# Mutating a minibinder against a Nostoc leucine rich repeat variant

The target is the leucine rich repeat variant from Nostoc sp. CENA543, possibly a single domain of it.

Target sequence: MAKLIELAEGRSSQRAWVAIHPSLPTQILSRLAADIDSDVRLNVAINPHTPVDILVKLADDKNSKVRFHTAINPNTPSSLSQQLLSNLANDKDSMIRLHVAKFLETPVDVLVQLAQDEHSEVRRAANNNPNR

Starting binder: SDEDEEDEEDEEILEDIKEVMKAFFKRNGVEYDEDSDDDSDNDEREDKYFDALTDMREYLIERAGGDPKALIKAMEKQ

Predicted complex (target, then binder):
């Protein structure tokens, strides 16, 4: 516990590192979900132990990478995940759309949209997705 | 004393997580620097960093009910 608190109050790389800890207290994890550094918030979204209440907050994050990992976090409610993936399929960054197209559980209707994407790599990933 | 045992376990878990992160970053051609506060201004590095974290996500999900040390050992054999 003392080490986790120390790292959570340390440098951004230390805060990002501790954000993945499976037993991080919810109060600390909630503070890291509001961290100024997007890499810290991203690791909170990646942590498979992050509770739903925090994921709902991260679903509105300004950073699309944070929103993507929130969408695919196993604790994120299915309806919220589908909403996020639908929105991210329209993201300006083709790398985000590519990751949505590659994600095995992306809804079929989102994959159909991405199969018409302007970028060939996104179209190829959507067409090769086994869920399509 | 219960807090002391918890602290030792927490530190061990953190070390295991750090080794996992280093391994995934290495697999994706990205340097993991635990001491850096620099934001990358290189778009190619940032894309590789994002790929590494996405790669790591599947490992972390599989390990949610398992032992991180066993998975790290399995990765090292590959």

Every structure here is predicted and every binding outcome is inferred from those predictions, with nothing measured.

## Glu6→Leu + Leu14→Phe + Tyr49→Phe

The starting binder is the first baseline. In its first helix, Glu6 grazes target Met1, while Leu14 nestles among target Leu4, Leu7, Trp17, Val18 and His21 and makes a backbone hydrogen bond to Trp17. In its second helix, Tyr49 rests against target Asp39.

Predicted affinity decreases, so the baseline stays. The mutant cannot be placed reliably on the target. A rigid phenyl ring may fit poorly where leucine sat, but any of the three mutations could be responsible.

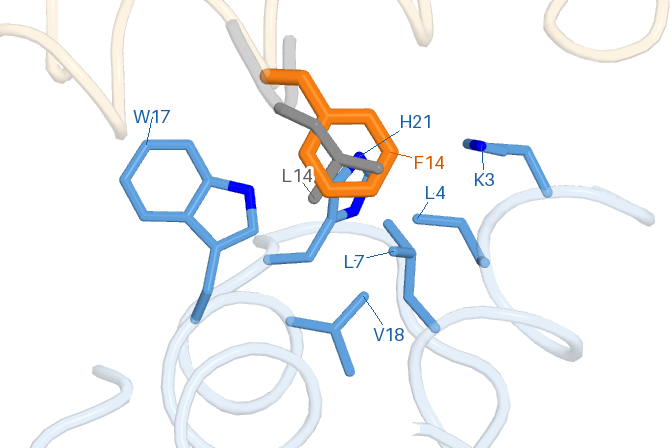
Leu14→Phe, with the old side chain in gray, the new one in orange, and target Lys3, Leu4, Leu7, Trp17, Val18 and His21 in blue. Throughout, dashed lines are the polar contacts of just the one model drawn; the text goes by what most predictions agree on, which may be fewer bonds.

## Ile17→Leu

Binder Ile17, a helical turn beyond Leu14, touches target Trp17, Ile20 and His21. Moving its branch point by swapping in leucine is predicted to be tolerated, but brings no gain and is not kept. Leu17 contacts only target Ile20, which suggests that the other contacts matter little at this position.

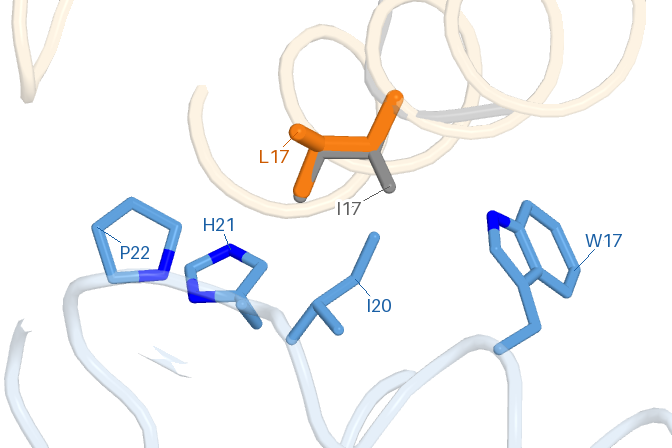
Ile17→Leu beside target Trp17, Ile20, His21 and Pro22.

## Glu46→Ser

Glu46, in the binder's second helix, forms a salt bridge with target Lys65. With serine here, predicted affinity increases, and this mutant becomes the baseline.

Ser46 only brushes target Ser38, Asp39, Leu42, Asn63 and Lys65. Elsewhere, binder Glu6 gains packing and a hydrogen bond with target Met1, and binder Ser36 makes a backbone hydrogen bond to target Ser12. The local contacts do not explain the gain. Perhaps a small, neutral residue lets this very acidic binder settle more comfortably near target Asp39.

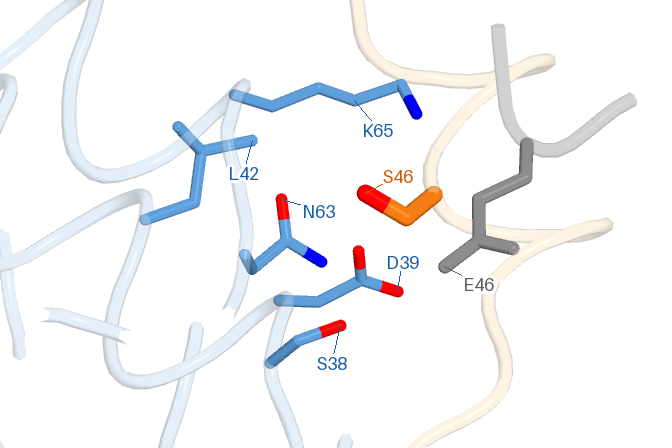
Glu46→Ser near target Ser38, Asp39, Leu42, Asn63 and Lys65, with the old binder overlaid on the new pose.

## Asp38→Tyr + Phe50→Thr

Asp38, in the loop between the binder's helices, makes a backbone hydrogen bond to target Ser12. Phe50, in the second helix, is surrounded by target Lys65, Phe68, His69, Met95, Ile96 and His99.

By the model, this mutant is less likely to bind, and it is dropped. No dependable pose emerges. Threonine is probably too small and polar to replace the ring, though the loop mutation may contribute too.

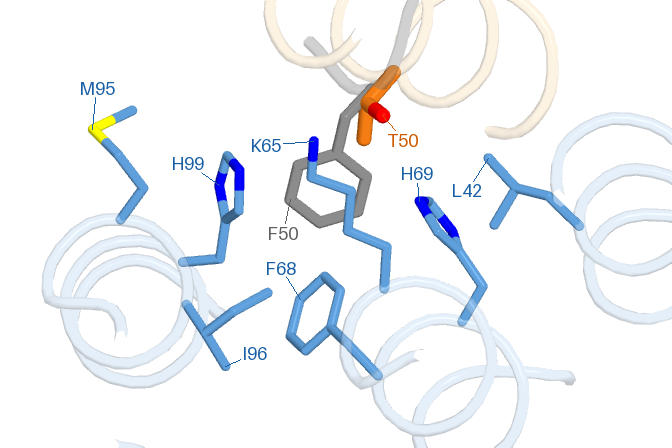
Phe50→Thr among target Leu42, Lys65, Phe68, His69, Met95, Ile96 and His99.

## Glu11→Arg + Leu60→Ala

Glu11 of the binder's first helix lies against target Lys3, and Leu60 of the second touches target Ile20 and Pro48. The pair of mutations is predicted to be damaging and is discarded.

The bound arrangement is uncertain, but chemistry suggests two causes. Arginine brings a positive charge toward a lysine, and alanine gives up most of leucine's nonpolar surface.

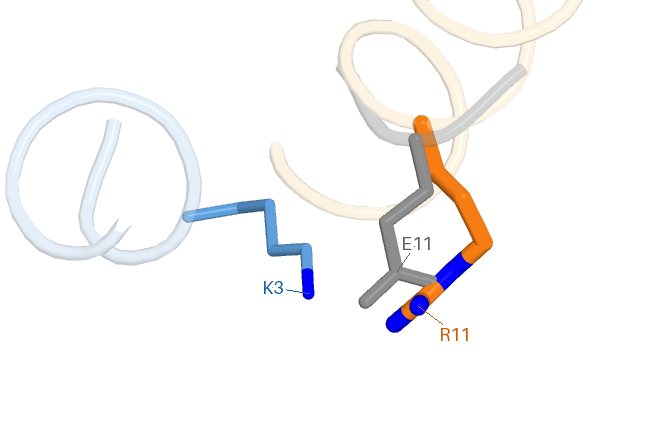
Glu11→Arg next to target Lys3.

## Glu6→Asn + Ile17→Leu

In the baseline, binder Glu6 touches target Met1 and hydrogen bonds to its backbone, while binder Ile17 meets target Ile20 and His21. Predicted affinity is essentially unchanged, and the baseline stands.

Asn6 holds no lasting contact, whereas Leu17 keeps both neighbors. The link from position 6 to the target's first residue therefore looks dispensable.

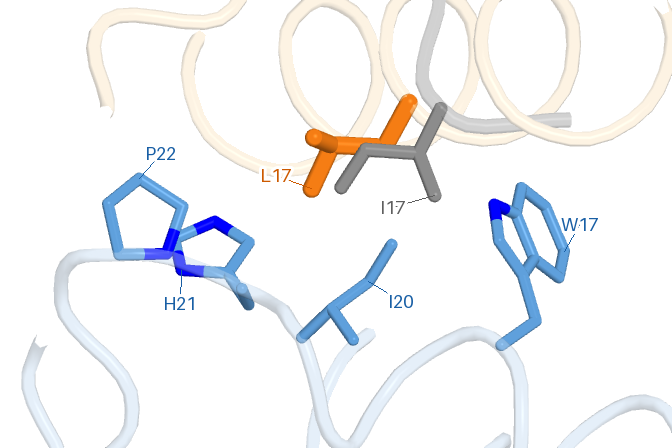
Ile17→Leu with target Trp17, Ile20, His21 and Pro22.

## Tyr32→Phe + Glu34→Pro + Leu53→Met

In the binder's loop, Tyr32 hydrogen bonds to the backbone of target Ser13, and Glu34 bonds to that serine through its own backbone. Leu53, in the second helix, contacts target Leu42 and Ile46. Predicted affinity increases greatly, and all three mutations enter the baseline.

Phe32 now lies against target Ser13 and Trp17. Pro34 touches target Gln14 and Trp17 and makes backbone hydrogen bonds to Ser13 and Gln14, while Met53 reaches target Ile20, Asn43 and Ile46. Binder Asp10 and Asp35 also gain backbone bonds to target His21 and Arg11, respectively, although binder Glu6 and Ser36 lose their links to target Met1 and Ser12.

Proline may stiffen the loop and, with phenylalanine, cover the target's tryptophan, while flexible methionine may follow the surface better than leucine. No single mutation can be given the credit.

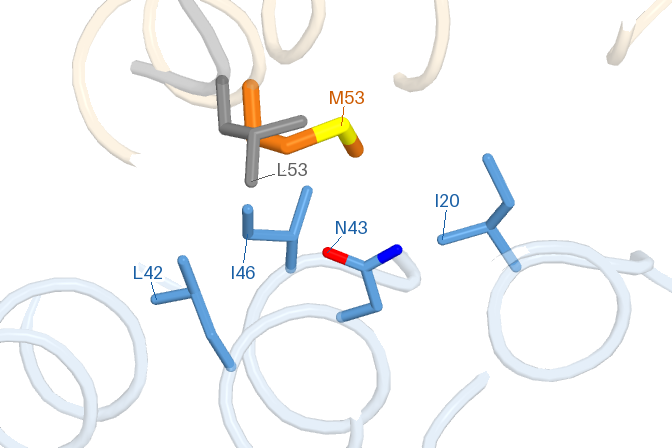
Leu53→Met among target Ile20, Leu42, Asn43 and Ile46.

## Arg45→Glu + Phe50→Glu

Both positions lie in the binder's second helix. Arg45 has no regular partner on the target, whereas Phe50 fills the site lined by target Leu42, Lys65, Phe68, His69, Met95, Ile96 and His99.

The model makes this mutant far less likely to bind, and it is rejected. It yields no trustworthy pose. Burying a carboxylate among largely nonpolar neighbors is costly, so position 50 is the likelier cause. That agrees with the threonine mutant, although neither changes Phe50 alone.

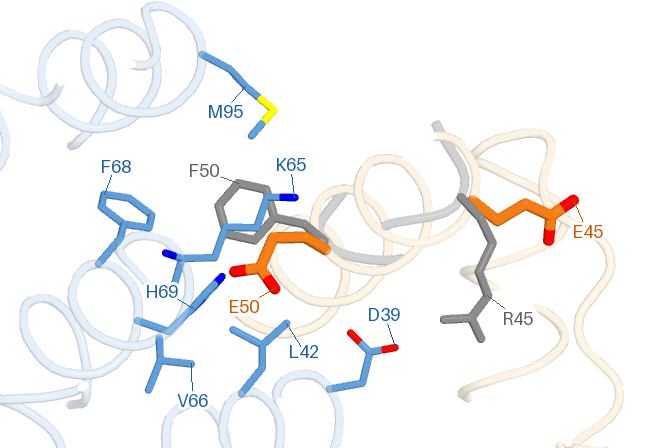
Arg45→Glu + Phe50→Glu overlaid on the earlier design's pose, with target residues including Leu42, Lys65, Phe68, His69 and Met95.

## Leu14→Asn + Asp37→Glu

Binder Leu14 contacts target Lys3, Leu4, Leu7, Trp17, Val18 and His21. In the binder's loop, Asp37 forms a salt bridge with target Arg11. Predicted affinity decreases sharply, and neither mutation is kept.

Asn14 touches only target Leu7 and Trp17 and loses the backbone bond to the latter, while Glu37 preserves the salt bridge. Binder Asp10 and Ala64 also lose packing against target His21 and Pro48, respectively. A polar amide in leucine's hydrophobic niche is the probable problem.

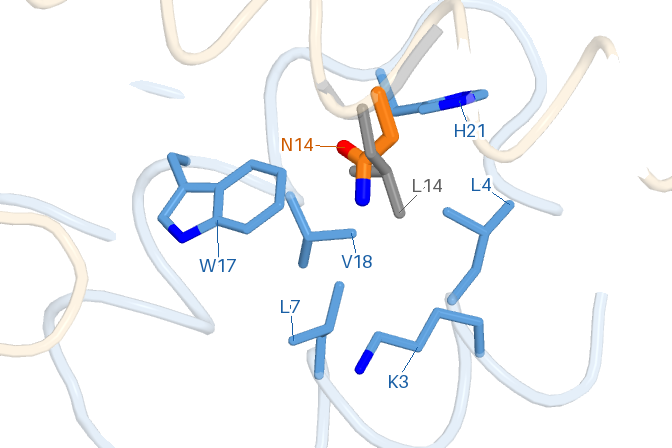
Leu14→Asn among target Lys3, Leu4, Leu7, Trp17, Val18 and His21.

## Asp37→Glu

Binder Asp37, the partner of target Arg11, is now lengthened on its own. The mutation is predicted to be tolerated, and the baseline is unchanged.

Glu37 still touches the arginine, though without a salt bridge. Since this mutation is neutral on the same baseline, the preceding loss points to Leu14→Asn.

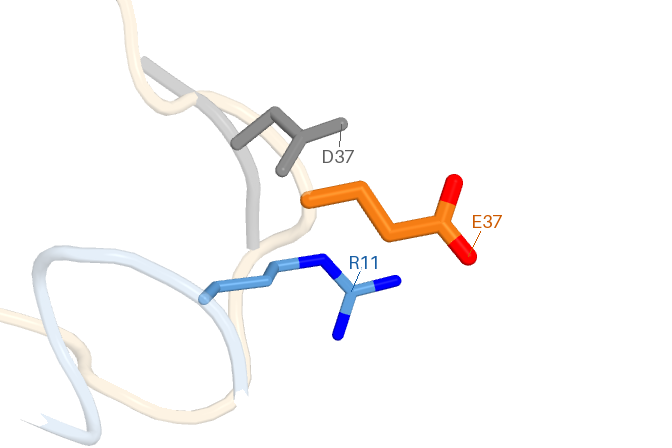
Asp37→Glu beside target Arg11.

## Asp33→Ile

Asp33 in the binder's loop makes only glancing contact with target Ser13. Isoleucine here is predicted to be damaging and is not adopted.

Ile33 is just as peripheral, but its neighbors Phe32 and Pro34 both come away from target Trp17, and Pro34 loses its bond to target Gln14. The branched side chain may alter the loop's shape, so a residue can matter while hardly touching the target.

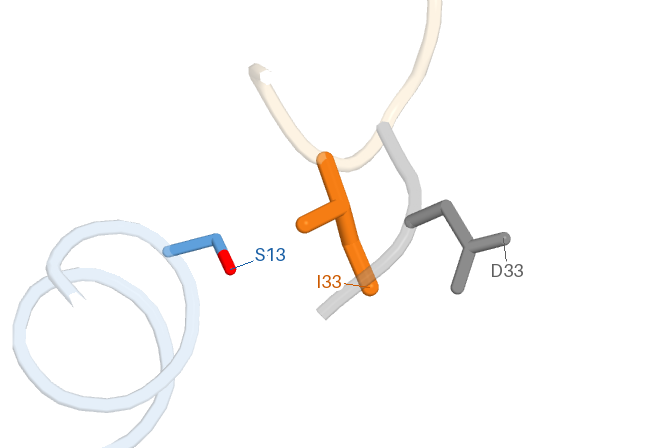
Asp33→Ile near target Ser13.

## Tyr49→Leu + Thr54→Val

In the binder's second helix, Tyr49 lies against target Asp39, Leu42 and Asn43 and hydrogen bonds to Asn43. Binder Thr54 touches and hydrogen bonds to target His69. This mutant is much less likely to bind, by the model, and is set aside.

Leu49 has no persistent contact, and Val54 touches target His69 and His99 without a hydrogen bond. Contacts from binder Asp10 to target His21 and from binder Ile17 to target Trp17 also disappear. Losing the ring's reach, threonine's hydroxyl, or both may unsettle the wider interface.

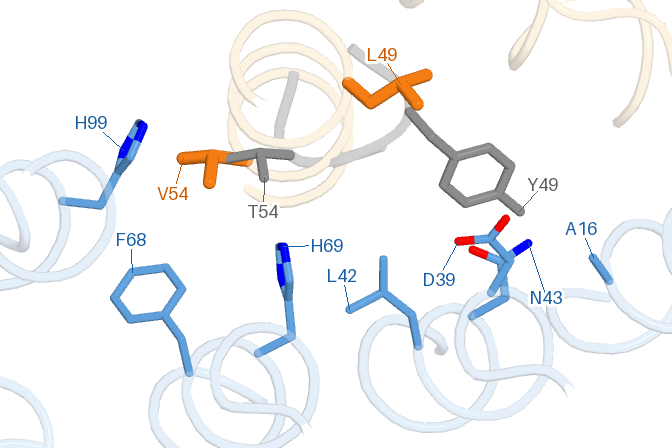
Tyr49→Leu + Thr54→Val with target residues including Asp39, Leu42, Asn43, His69 and His99.

## Asp35→Asn + Asp38→Leu

In the binder's loop, Asp35 makes a backbone hydrogen bond to target Arg11, and Asp38 currently has no stable contact. Replacing them is predicted to be advantageous, and both mutations join the baseline.

Asn35 keeps the backbone bond. Leu38 settles against target Ser12 and Ser13 and adds a backbone bond to Ser12. These contacts may account for the gain, but removing two negative charges could also ease repulsion within the acidic loop. The two mutations' effects cannot be separated.

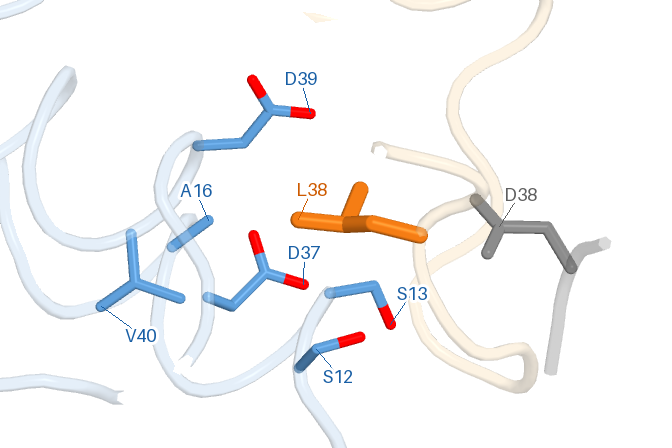
Asp38→Leu near target Ser12, Ser13, Ala16, Asp37, Asp39 and Val40, with the old binder overlaid on the new pose.

## Glu3→Leu

Glu3, near the start of the binder's first helix, does not consistently touch the target. Predicted affinity holds level with leucine, so the mutation is not retained. Leu3 finds no partner either, and a hydrophobic side chain presumably adds little without a surface to cover.

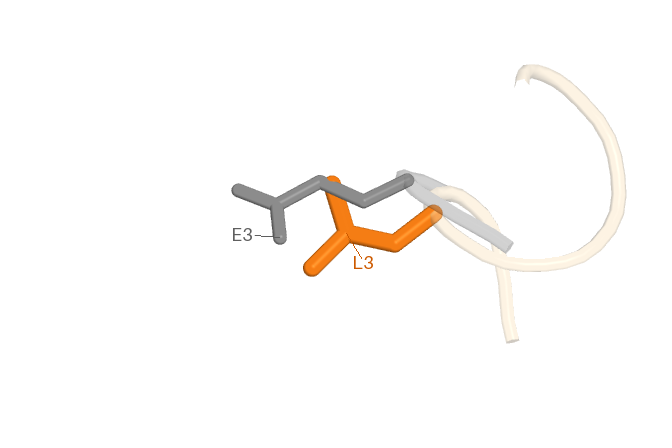
Glu3→Leu, with no target residue near enough to be drawn.

## Ile13→Glu + Tyr49→Phe

Ile13 in the binder's first helix rests on target His21 and Pro22. Binder Tyr49 touches target Asp39 and Leu42 and hydrogen bonds to Asn43. The combination is predicted to be tolerated, leaving the baseline in place.

Glu13 keeps both neighbors, plausibly through the nonpolar stem of its side chain. Phe49 gives up the hydrogen bond but lies against all three of tyrosine's partners.

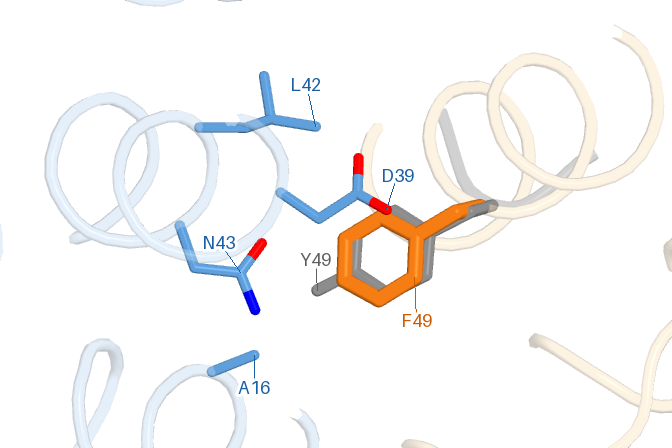
Tyr49→Phe beside target Ala16, Asp39, Leu42 and Asn43.

## Tyr49→Phe

This mutant only removes the hydroxyl of binder Tyr49, the residue hydrogen bonded to target Asn43. By the model, it is about as likely to bind as the baseline, and tyrosine stays.

Phe49 again contacts target Asp39, Leu42 and Asn43, while binder Asp51 loses its bond to target His99. The ring seems more important than the hydroxyl, consistent with leucine's failure to hold contact here.

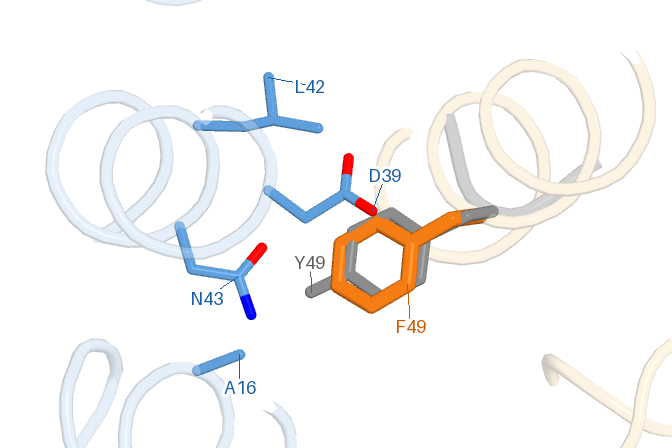
Tyr49→Phe with target Ala16, Asp39, Leu42 and Asn43.

## Ile13→Glu + Asp37→Glu + Arg63→Lys

Binder Ile13 touches target His21 and Pro22. Binder Asp37 pairs with target Arg11 and bonds to the backbone of target Ser12, and Arg63 in the binder's second helix skims target Pro22. Predicted affinity stays about the same, and none of the mutations is carried forward.

Glu13 retains its packing, Glu37 trades the salt bridge for another hydrogen bond to target Ser12, and Lys63 has no steady partner. These positions appear to allow some latitude.

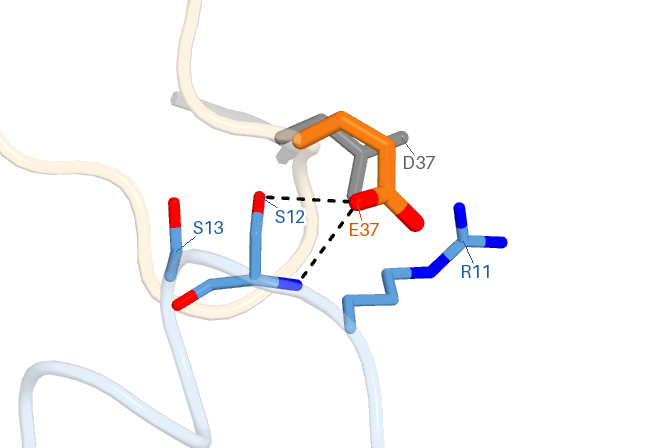
Asp37→Glu near target Arg11, Ser12 and Ser13.

## Phe32→Trp

Phe32 in the binder's loop sits against target Ser13 and Trp17. With the larger ring, predicted affinity decreases, so phenylalanine remains.

Trp32 keeps only the Trp17 contact. Binder Pro34 loses its bond to target Ser13, and binder Asp37 loses its packing on target Arg11 and its bond to target Ser12. The bulky indole may push the loop out of position.

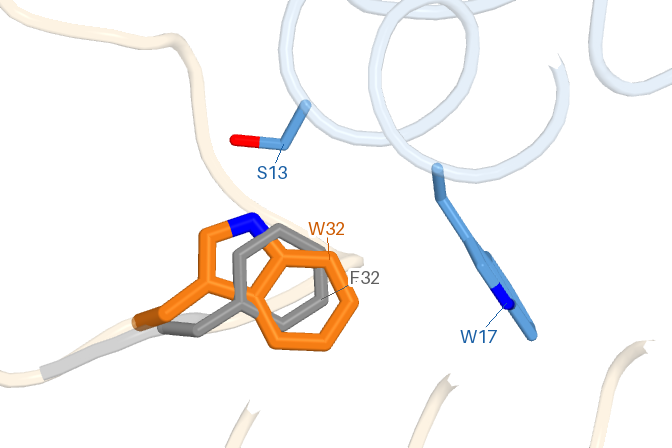
Phe32→Trp beside target Ser13 and Trp17.

## Asp37→Glu with Asn35 and Leu38 present

Binder Asp37, which engages target Arg11 and the Ser12 backbone, is again mutated alone, now in the less acidic loop. The mutation is predicted to be tolerated without benefit and is not kept.

Glu37 preserves those contacts and adds a hydrogen bond to target Ser12, while binder Pro34 loses its bond to target Ser13. The gain and the loss may simply cancel.

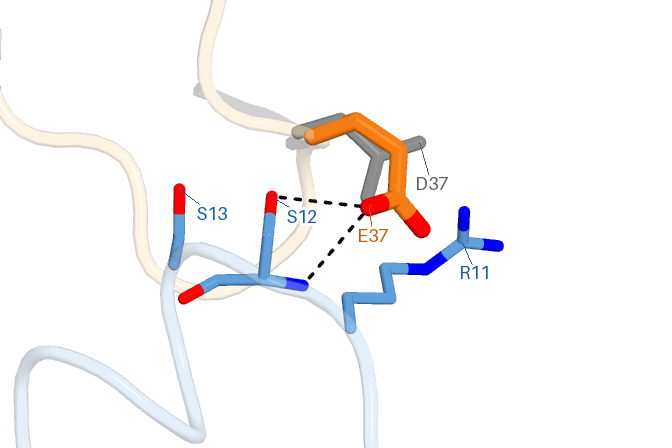
Asp37→Glu with target Arg11, Ser12 and Ser13.

## The final design

The best design carries Tyr32→Phe + Glu34→Pro + Asp35→Asn + Asp38→Leu + Glu46→Ser + Leu53→Met. Its predicted affinity is far higher than that of the starting binder, and its interface is modelled with confidence.

Final sequence: SDEDEEDEEDEEILEDIKEVMKAFFKRNGVEFDPNSDLDSDNDERSDKYFDAMTDMREYLIERAGGDPKALIKAMEKQ

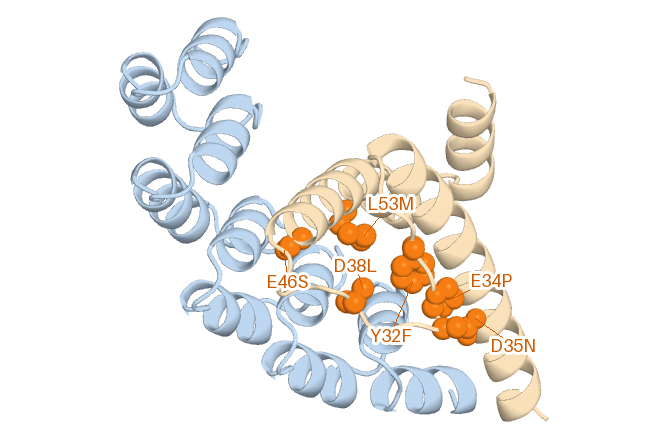
The final complex, with the target in pale blue, the binder in pale orange, and side chains that differ from the start as orange spheres.

## What this target wants from a binder

The predictions favor a hydrophobic anchor on each binder helix: leucine at position 14, against target Leu4, Leu7, Trp17 and Val18, and phenylalanine at 50, among target Phe68, His69, Met95 and Ile96. Binder position 49 accepts either tyrosine or phenylalanine. Serine is preferred to glutamate at 46, even at the cost of a salt bridge. Flexible Met53 and hydrogen-bonding Thr54 also appear suitable, though each is tested only in combination.

In the binder's loop, the predictions favor Phe32 and Pro34 against target Trp17, along with uncharged Asn35 and Leu38, whose backbones bond to target Arg11 and Ser12. This evidence also comes from grouped mutations. Binder positions 3, 6, 13, 17, 37 and 63 tolerate the substitutions tried, with no predicted gain.

The predictions argue against polar replacements for either anchor, tryptophan at 32 and isoleucine at 33. With less certainty about the individual cause, they also discourage phenylalanine at 14, arginine at 11, alanine at 60, leucine at 49 and valine at 54.